Biochemist: A tryptophan stands out on one strand of this site. What protein is it in?

Structural biologist: A bacterial transcriptional repressor, our target. Every structure and effect here is predicted, with no binding measurements behind it.

Biochemist: The target sequence is: MRKTKQRQVVLDIVRSTDAHPTADWVYEQARKVIPNISLGTVYRLLGRLQEEGLVVQLEAGSRKSRFDGQPGPHQHIVCERCGRIADVPDVVDRAATERIEQLTGYRVSTHRVEWFGLCPKCQE

The starting minibinder, which takes all the mutations, is: DKKRRNLLVFRVFVIFRLDGKDIEDEDELRRVAEILLEALIGFVRKTFKGYAIVYYEARPLSEEDGVIRYEFILKLIRA

The predicted pose of the binder on its target:
């Protein structure tokens, strides 16, 4: 029961933001609700949520993993130097998908777009 | 030219699944890449006003389990 509460708290925190938090940030928020929760527990819970398909772990150029609990399709851009992640609109819209289907004769069932570049700070 | 801050470089991976069939035709792969590139160029022009696209490359990377991956490289220079 206590583990189920911890899991829900972590899930709610990841879903409460679109900032693509690190496990450290999630831990800081979680300890406000569950003061004795450990960082290791937060990592384990995020891993379980990812296995369940409720959270997506985003690849970053740095060693720090980022997590996205927001539902629905949206895209991310990752800074190749510092690992900062930002949201971008989905550039493969319905019109593009329809053109691909008409030209190929196949149906596009899913798509995903991953952007990489340099954030404004790293461009300096 | 230069290491000026007015150069933007994007690497974009587009991954999608076609309904139950692998594309083996190079012309078909190229035409899909052209549609995707057109969408990317349109997005970039709308989002990064004051920049001109000076380079683009589209490359099919792999196909596995009905999933097709493309890599695009776009380079923009402030006009």
């Amino acid at each position: 029961m206590r583990k189920t509460k911890q899991r829900q708290v972590v899930l709610d925190i990841v879903r409460s933001t679109d900032a693509h938090p690190t496990a450290d940030w999630v831990y800081e928020q979680a300890r406000k609700v569950i003061p004795n929760i450990s960082l290791g527990t937060v990592y384990r819970l995020l891993g379980r949520l990812q296995e369940e398909g409720l959270v997506v772990q985003l690849e970053a150029g740095s060693r720090k993993s980022r997590f996205d609990g927001q539902p629905g399709p949206h895209q991310h851009i990752v800074c190749e130097r510092c690992g900062r992640i930002a949201d971008v609109p989905d550039v493969v819209d319905r019109a593009a998908t329809e053109r691909i289907e008409q030209l190929t004769g196949y149906r596009v069932s899913t798509h995903r777009v991953e952007w990489f570049g340099l954030c404004p700070k790293c461009q300096e | 030219d230069k290491k000026r801050r007015n150069l933007l470089v994007f690497r974009v991976f587009v991954i999608f699944r076609l309904d139950g069939k692998d594309i083996e035709d190079e012309d078909e792969l190229r035409r899909v890449a052209e549609i995707l590139l057109e969408a990317l160029i349109g997005f970039v022009r709308k989002t990064f006003k004051g920049y001109a696209i000076v380079y683009y490359e589209a490359r099919p990377l792999s196909e596995e389990d009905g999933v097709i991956r493309y890599e695009f490289i776009l380079k923009l220079i402030r006009a």

Does E28→K + F43→I leave predicted binding unchanged?

Structural biologist: Yes, essentially, so we keep the starting design. Helix position 28 only grazes target L103 and T104 with either charge. Farther along, the smaller I43 keeps target P89 but loses V91 and the tryptophan, W115, at no evident cost.

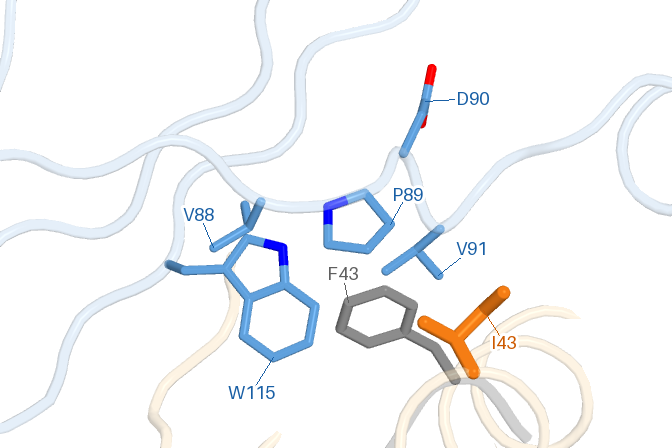
F43→I near target P89, V91 and W115, with the old side chain gray, the new one orange and target residues blue. Only one of the repeated predictions is pictured each time, with dashes for its possible hydrogen bonds; the description keeps to bonds found in a majority of the models.

Biochemist: Before I put V9→I + L36→F on the order sheet, is it expected to hurt binding?

Structural biologist: No, it's predicted to be neutral, and isn't kept. Strand position 9 skims target F116 and G117 either way. On the helix, F36 covers target V92 and I100 as leucine does, so either hydrophobic side chain seems to fit.

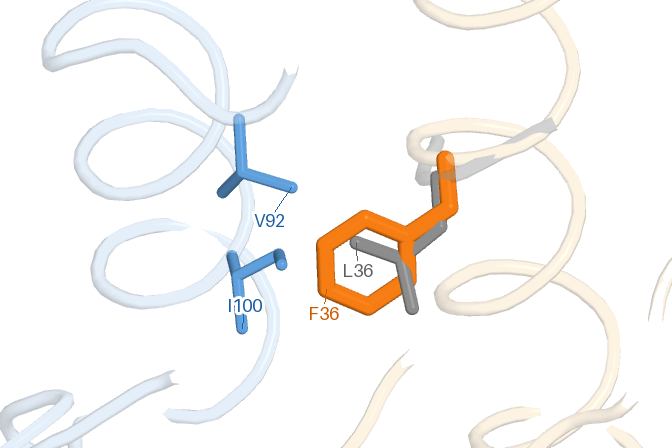
L36→F beside target V92 and I100.

Biochemist: Predict the outcome of F13→H + L40→V on complex formation.

Structural biologist: It's predicted to be unaffected, so neither stays. H13 preserves the backbone hydrogen bond to target E114 and the contact with F116. The shorter V40, on the helix, keeps target V91 but no longer reaches W115.

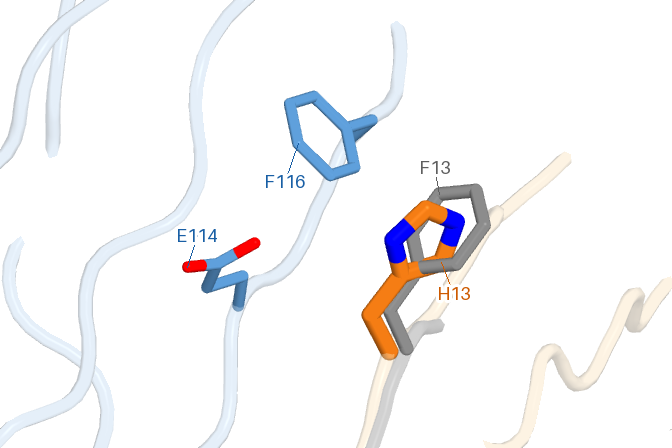
F13→H beside target E114 and F116.

Biochemist: Does L18→Y leave computed binding unchanged?

Structural biologist: Yes, about unchanged, and we keep leucine. At the strand's end, tyrosine holds target Y106 but loses V108, while binder F16 picks up target V92, perhaps compensating.

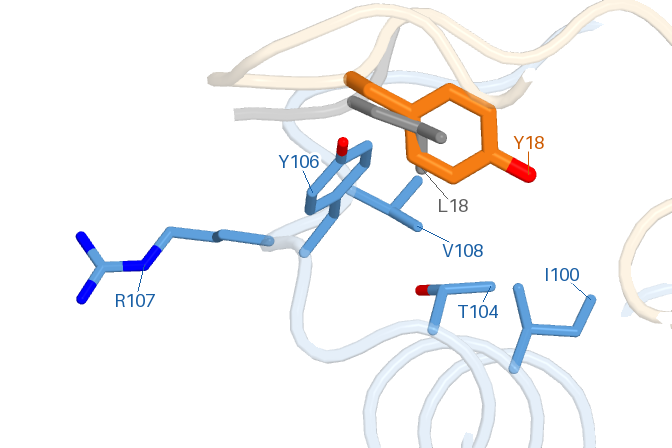
L18→Y among target T104, Y106 and V108.

Biochemist: Before I order D19→E + F43→Y, should I expect it to hurt?

Structural biologist: No, it's predicted to help, and becomes the best design so far. Loop residue E19 retains the backbone hydrogen bond to target R107. Y43 keeps the ring against target P89, V91 and W115 and adds V88. That extra reach may matter, but the mutations arrive together.

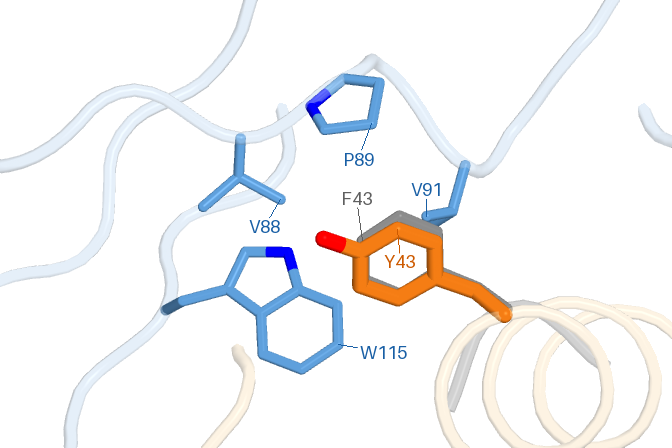
F43→Y against target V88, P89, V91 and W115.

Biochemist: Predict what K21→G + F72→H does to complex formation.

Structural biologist: No real change is predicted, so neither is adopted. Glycine gives up most of the loop lysine's contact with target Y106, while binder I23 gains target T104. Position 72, on the third strand, has no lasting target contact either way.

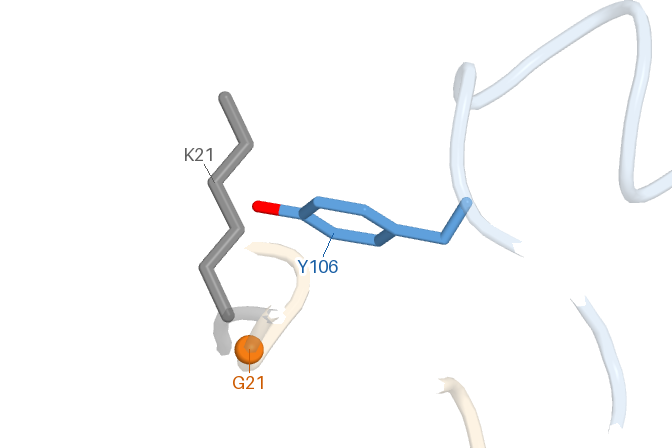
K21→G near target Y106.

Biochemist: Does R11→Y + K21→A leave predicted binding unchanged?

Structural biologist: No, it goes down, and the pair is dropped. Y11 keeps the strand's backbone bond to target F116 but cannot replace arginine's salt bridge with target E80. A21 still meets target Y106, so the lost charge pair is the likelier cause.

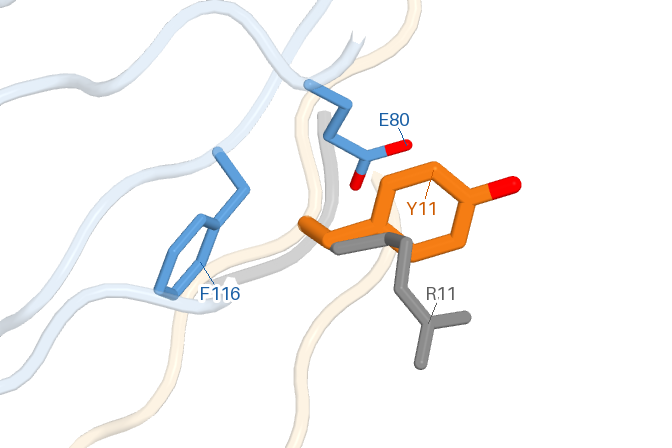
R11→Y beside target E80 and F116.

Biochemist: Before D1→S goes on the order sheet, is it predicted to hurt?

Structural biologist: No, modelled binding actually improves, and S1 joins the best design so far. Neither residue at this terminus has a persistent target contact, so the interface offers no explanation.

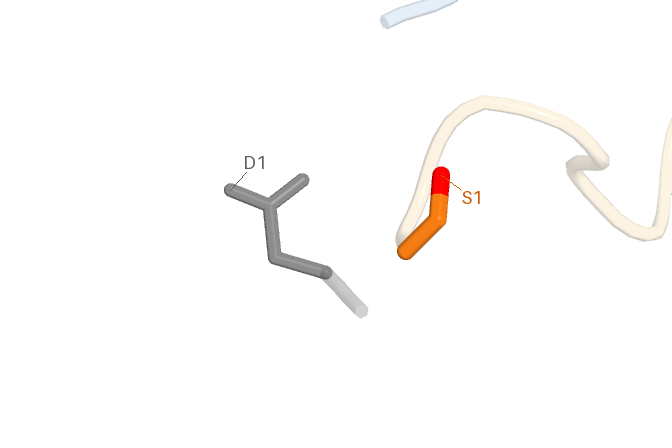
D1→S, with the old binder laid onto the new pose and no target residue close enough to draw.

Biochemist: What's your prediction for F13→M + L40→F?

Structural biologist: Complex formation is predicted to be disfavoured, so we discard it. M13 keeps its backbone bond to target E114 but loses F116. F40 adds target V92 and V113 to V91 and W115. Lost packing at 13 or crowding at 40 could be responsible.

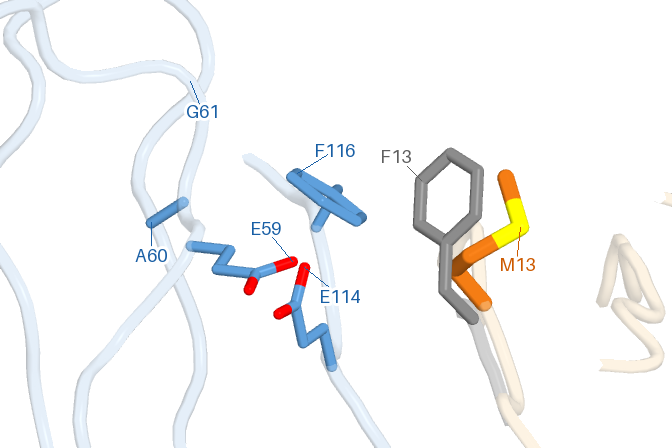
F13→M near target E114 and F116.

Biochemist: Does K21→G + E28→I leave modelled binding unchanged?

Structural biologist: No, it goes up, and both carry forward. G21 again loosens contact with target Y106. E28 rests on target T104, whereas I28 only brushes L103 and T104, and binder F16 gains target I100. Removing a charge beside a leucine may help, but these contacts don't clearly explain the gain.

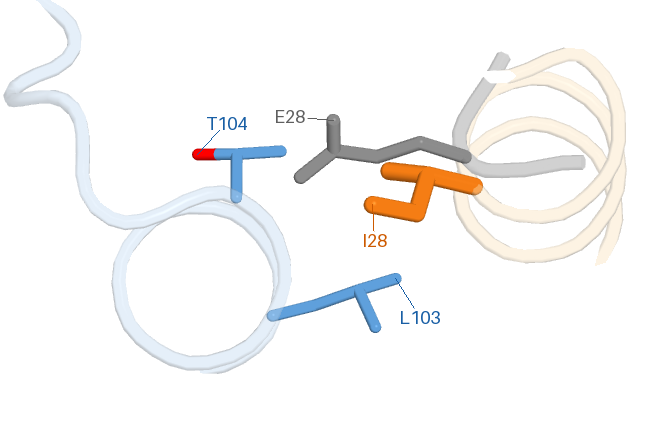
E28→I near target L103 and T104.

Biochemist: Before I order L8→K + A39→P, is binding expected to suffer?

Structural biologist: No, the prediction improves, making this the best design so far. On the strand, K8 hydrogen-bonds to target Q123, which leucine hardly reaches. P39 sits against target V91 and V92, where alanine only grazes V91. Proline often strains helices, but here its ring finds hydrophobic partners. Either mutation could contribute.

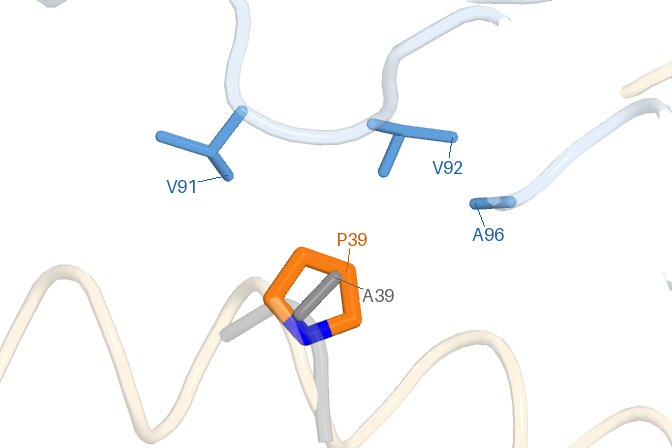
A39→P beside target V91, V92 and A96.

Biochemist: Predict the effect of I23→Q + V44→I on the complex.

Structural biologist: It's predicted to be disfavoured, and isn't kept. Loop residue I23 lies against target T104, whereas the polar glutamine only skims T104 and Y106. Helix position 44 meets target W115 either way. I suspect the lost loop packing, though extra bulk at 44 could also matter.

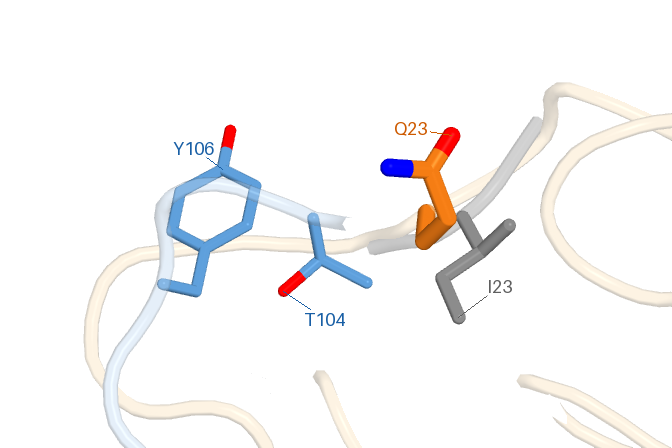
I23→Q near target T104 and Y106.

Biochemist: Does L36→Y + E38→D leave predicted binding unchanged?

Structural biologist: No, it falls sharply, so both go. Y36 keeps target V92 and I100 and adds A96, and D38 retains the salt bridge to target R99. But binder F10, F16 and L18 lose target W115, I100 and T104, respectively. Since phenylalanine is tolerated at 36 in an earlier design, a buried hydroxyl or the shorter acid may be unsettling the interface.

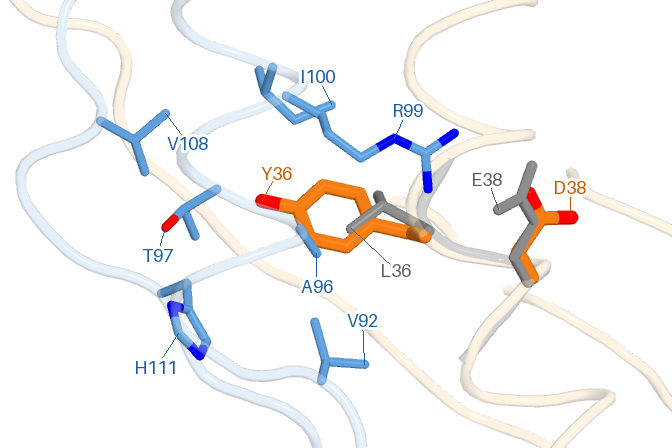
L36→Y + E38→D near target V92, A96, R99 and I100.

Biochemist: Before I put F13→L + E19→D on the sheet, is it predicted to hurt?

Structural biologist: No, it comes out essentially neutral, and isn't adopted. L13 maintains the contacts with target E114 and F116. D19 packs less than glutamate but keeps the hydrogen bonds to target R107 and S109. That hints, without proof, that Y43 drives the earlier gain.

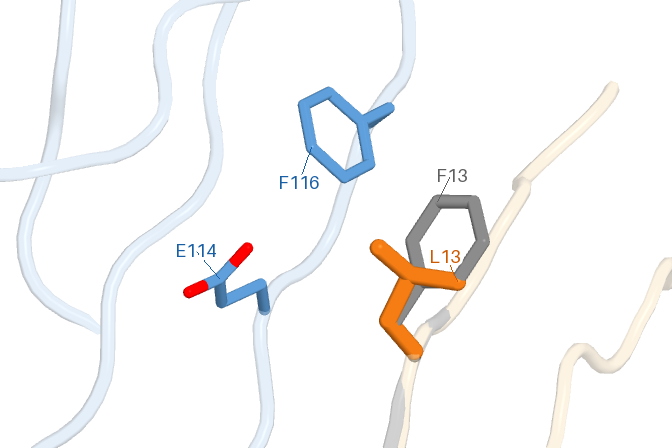
F13→L beside target E114 and F116.

Biochemist: Predict how V12→L + R31→L affects complex formation.

Structural biologist: It's predicted to be strongly disfavoured, so we drop it. Strand position 12 still meets target W115, and helix position 31 still meets target L103. However, binder F10 loses W115, and binder P39 loses target V91. Leucine, bulkier and less suited to strands than valine, may disturb packing around the tryptophan, but losing the arginine could also contribute.

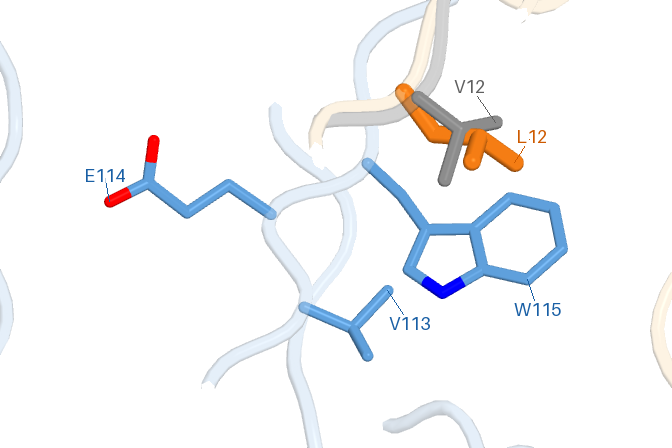
V12→L beside target V113, E114 and W115.

Biochemist: Does F16→H + L36→R leave computed binding unchanged?

Structural biologist: No, it drops steeply, and neither stays. On the strand, H16 keeps target H111 but loses I100 and V108. R36 keeps target I100 and hydrogen-bonds to T97, but loses V92. Both bring polar groups into a hydrophobic patch, probably at a cost that the new bond cannot repay.

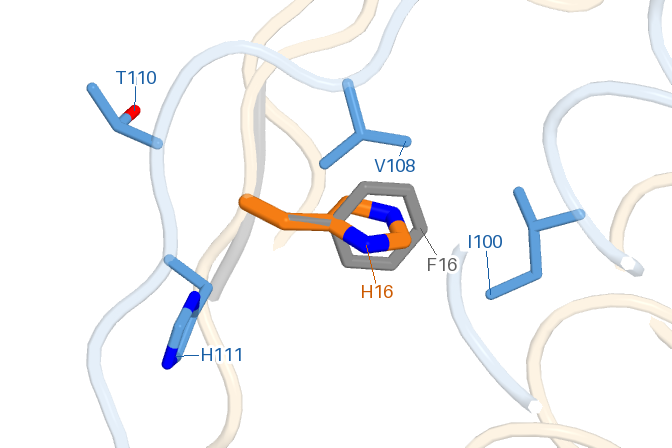
F16→H among target I100, V108 and H111.

Biochemist: Before I order F13→L + D22→T, is it expected to hurt binding?

Structural biologist: No, it's predicted to be about neutral, and isn't kept. L13 again preserves the contacts with target E114 and F116, and loop position 22 only brushes target Y106 either way.

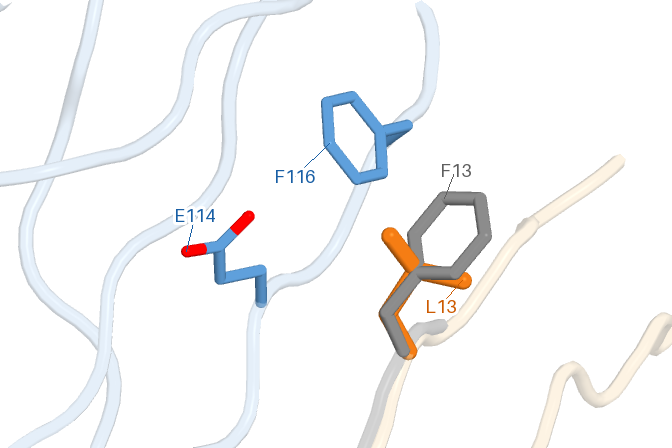
F13→L next to target E114 and F116.

Biochemist: Which design is best overall?

Structural biologist: The one carrying D1→S + L8→K + D19→E + K21→G + E28→I + A39→P + F43→Y. It is predicted to bind far better than the start, with a confidently modelled interface.

Its sequence is: SKKRRNLKVFRVFVIFRLEGGDIEDEDILRRVAEILLEPLIGYVRKTFKGYAIVYYEARPLSEEDGVIRYEFILKLIRA

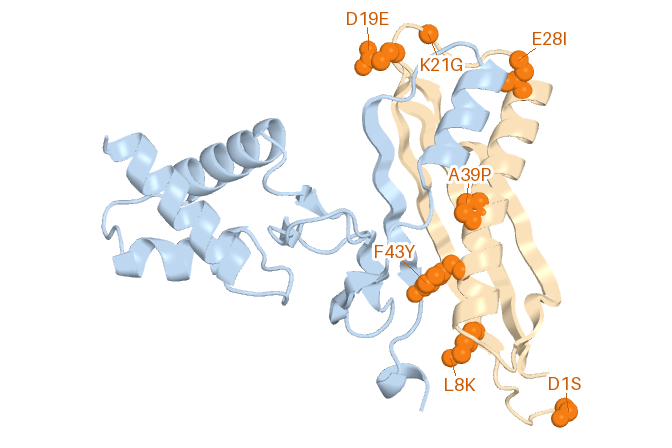
The whole final complex, with the target pale blue, the binder pale orange and side chains that differ from the start as orange spheres.

Biochemist: So what does this target want from a binder?

Structural biologist: The predictions favour strand pairing backed by hydrophobic packing. Binder residues 11, 13, 15, 17 and 19 make backbone hydrogen bonds along the target from F116 to R107. Binder F10, V12, L40, Y43 and V44 surround target W115, while F16, V32, I35 and L36 cover target I100. Binder P39 meets target V91 and V92, and I23 and I28 meet target T104 and L103, respectively.

Around that core, the favoured design pairs binder R11 with target E80, binder E38 with target R99, and binder K8 with target Q123. Binder position 13 tolerates phenylalanine, histidine or leucine, which all reach target F116, and position 19 takes either acid.

The predictions argue against polar side chains at binder positions 16, 23 and 36, extra bulk at 12 and 40, and losing R11. Those warnings all come from paired mutations, so individual blame remains an inference.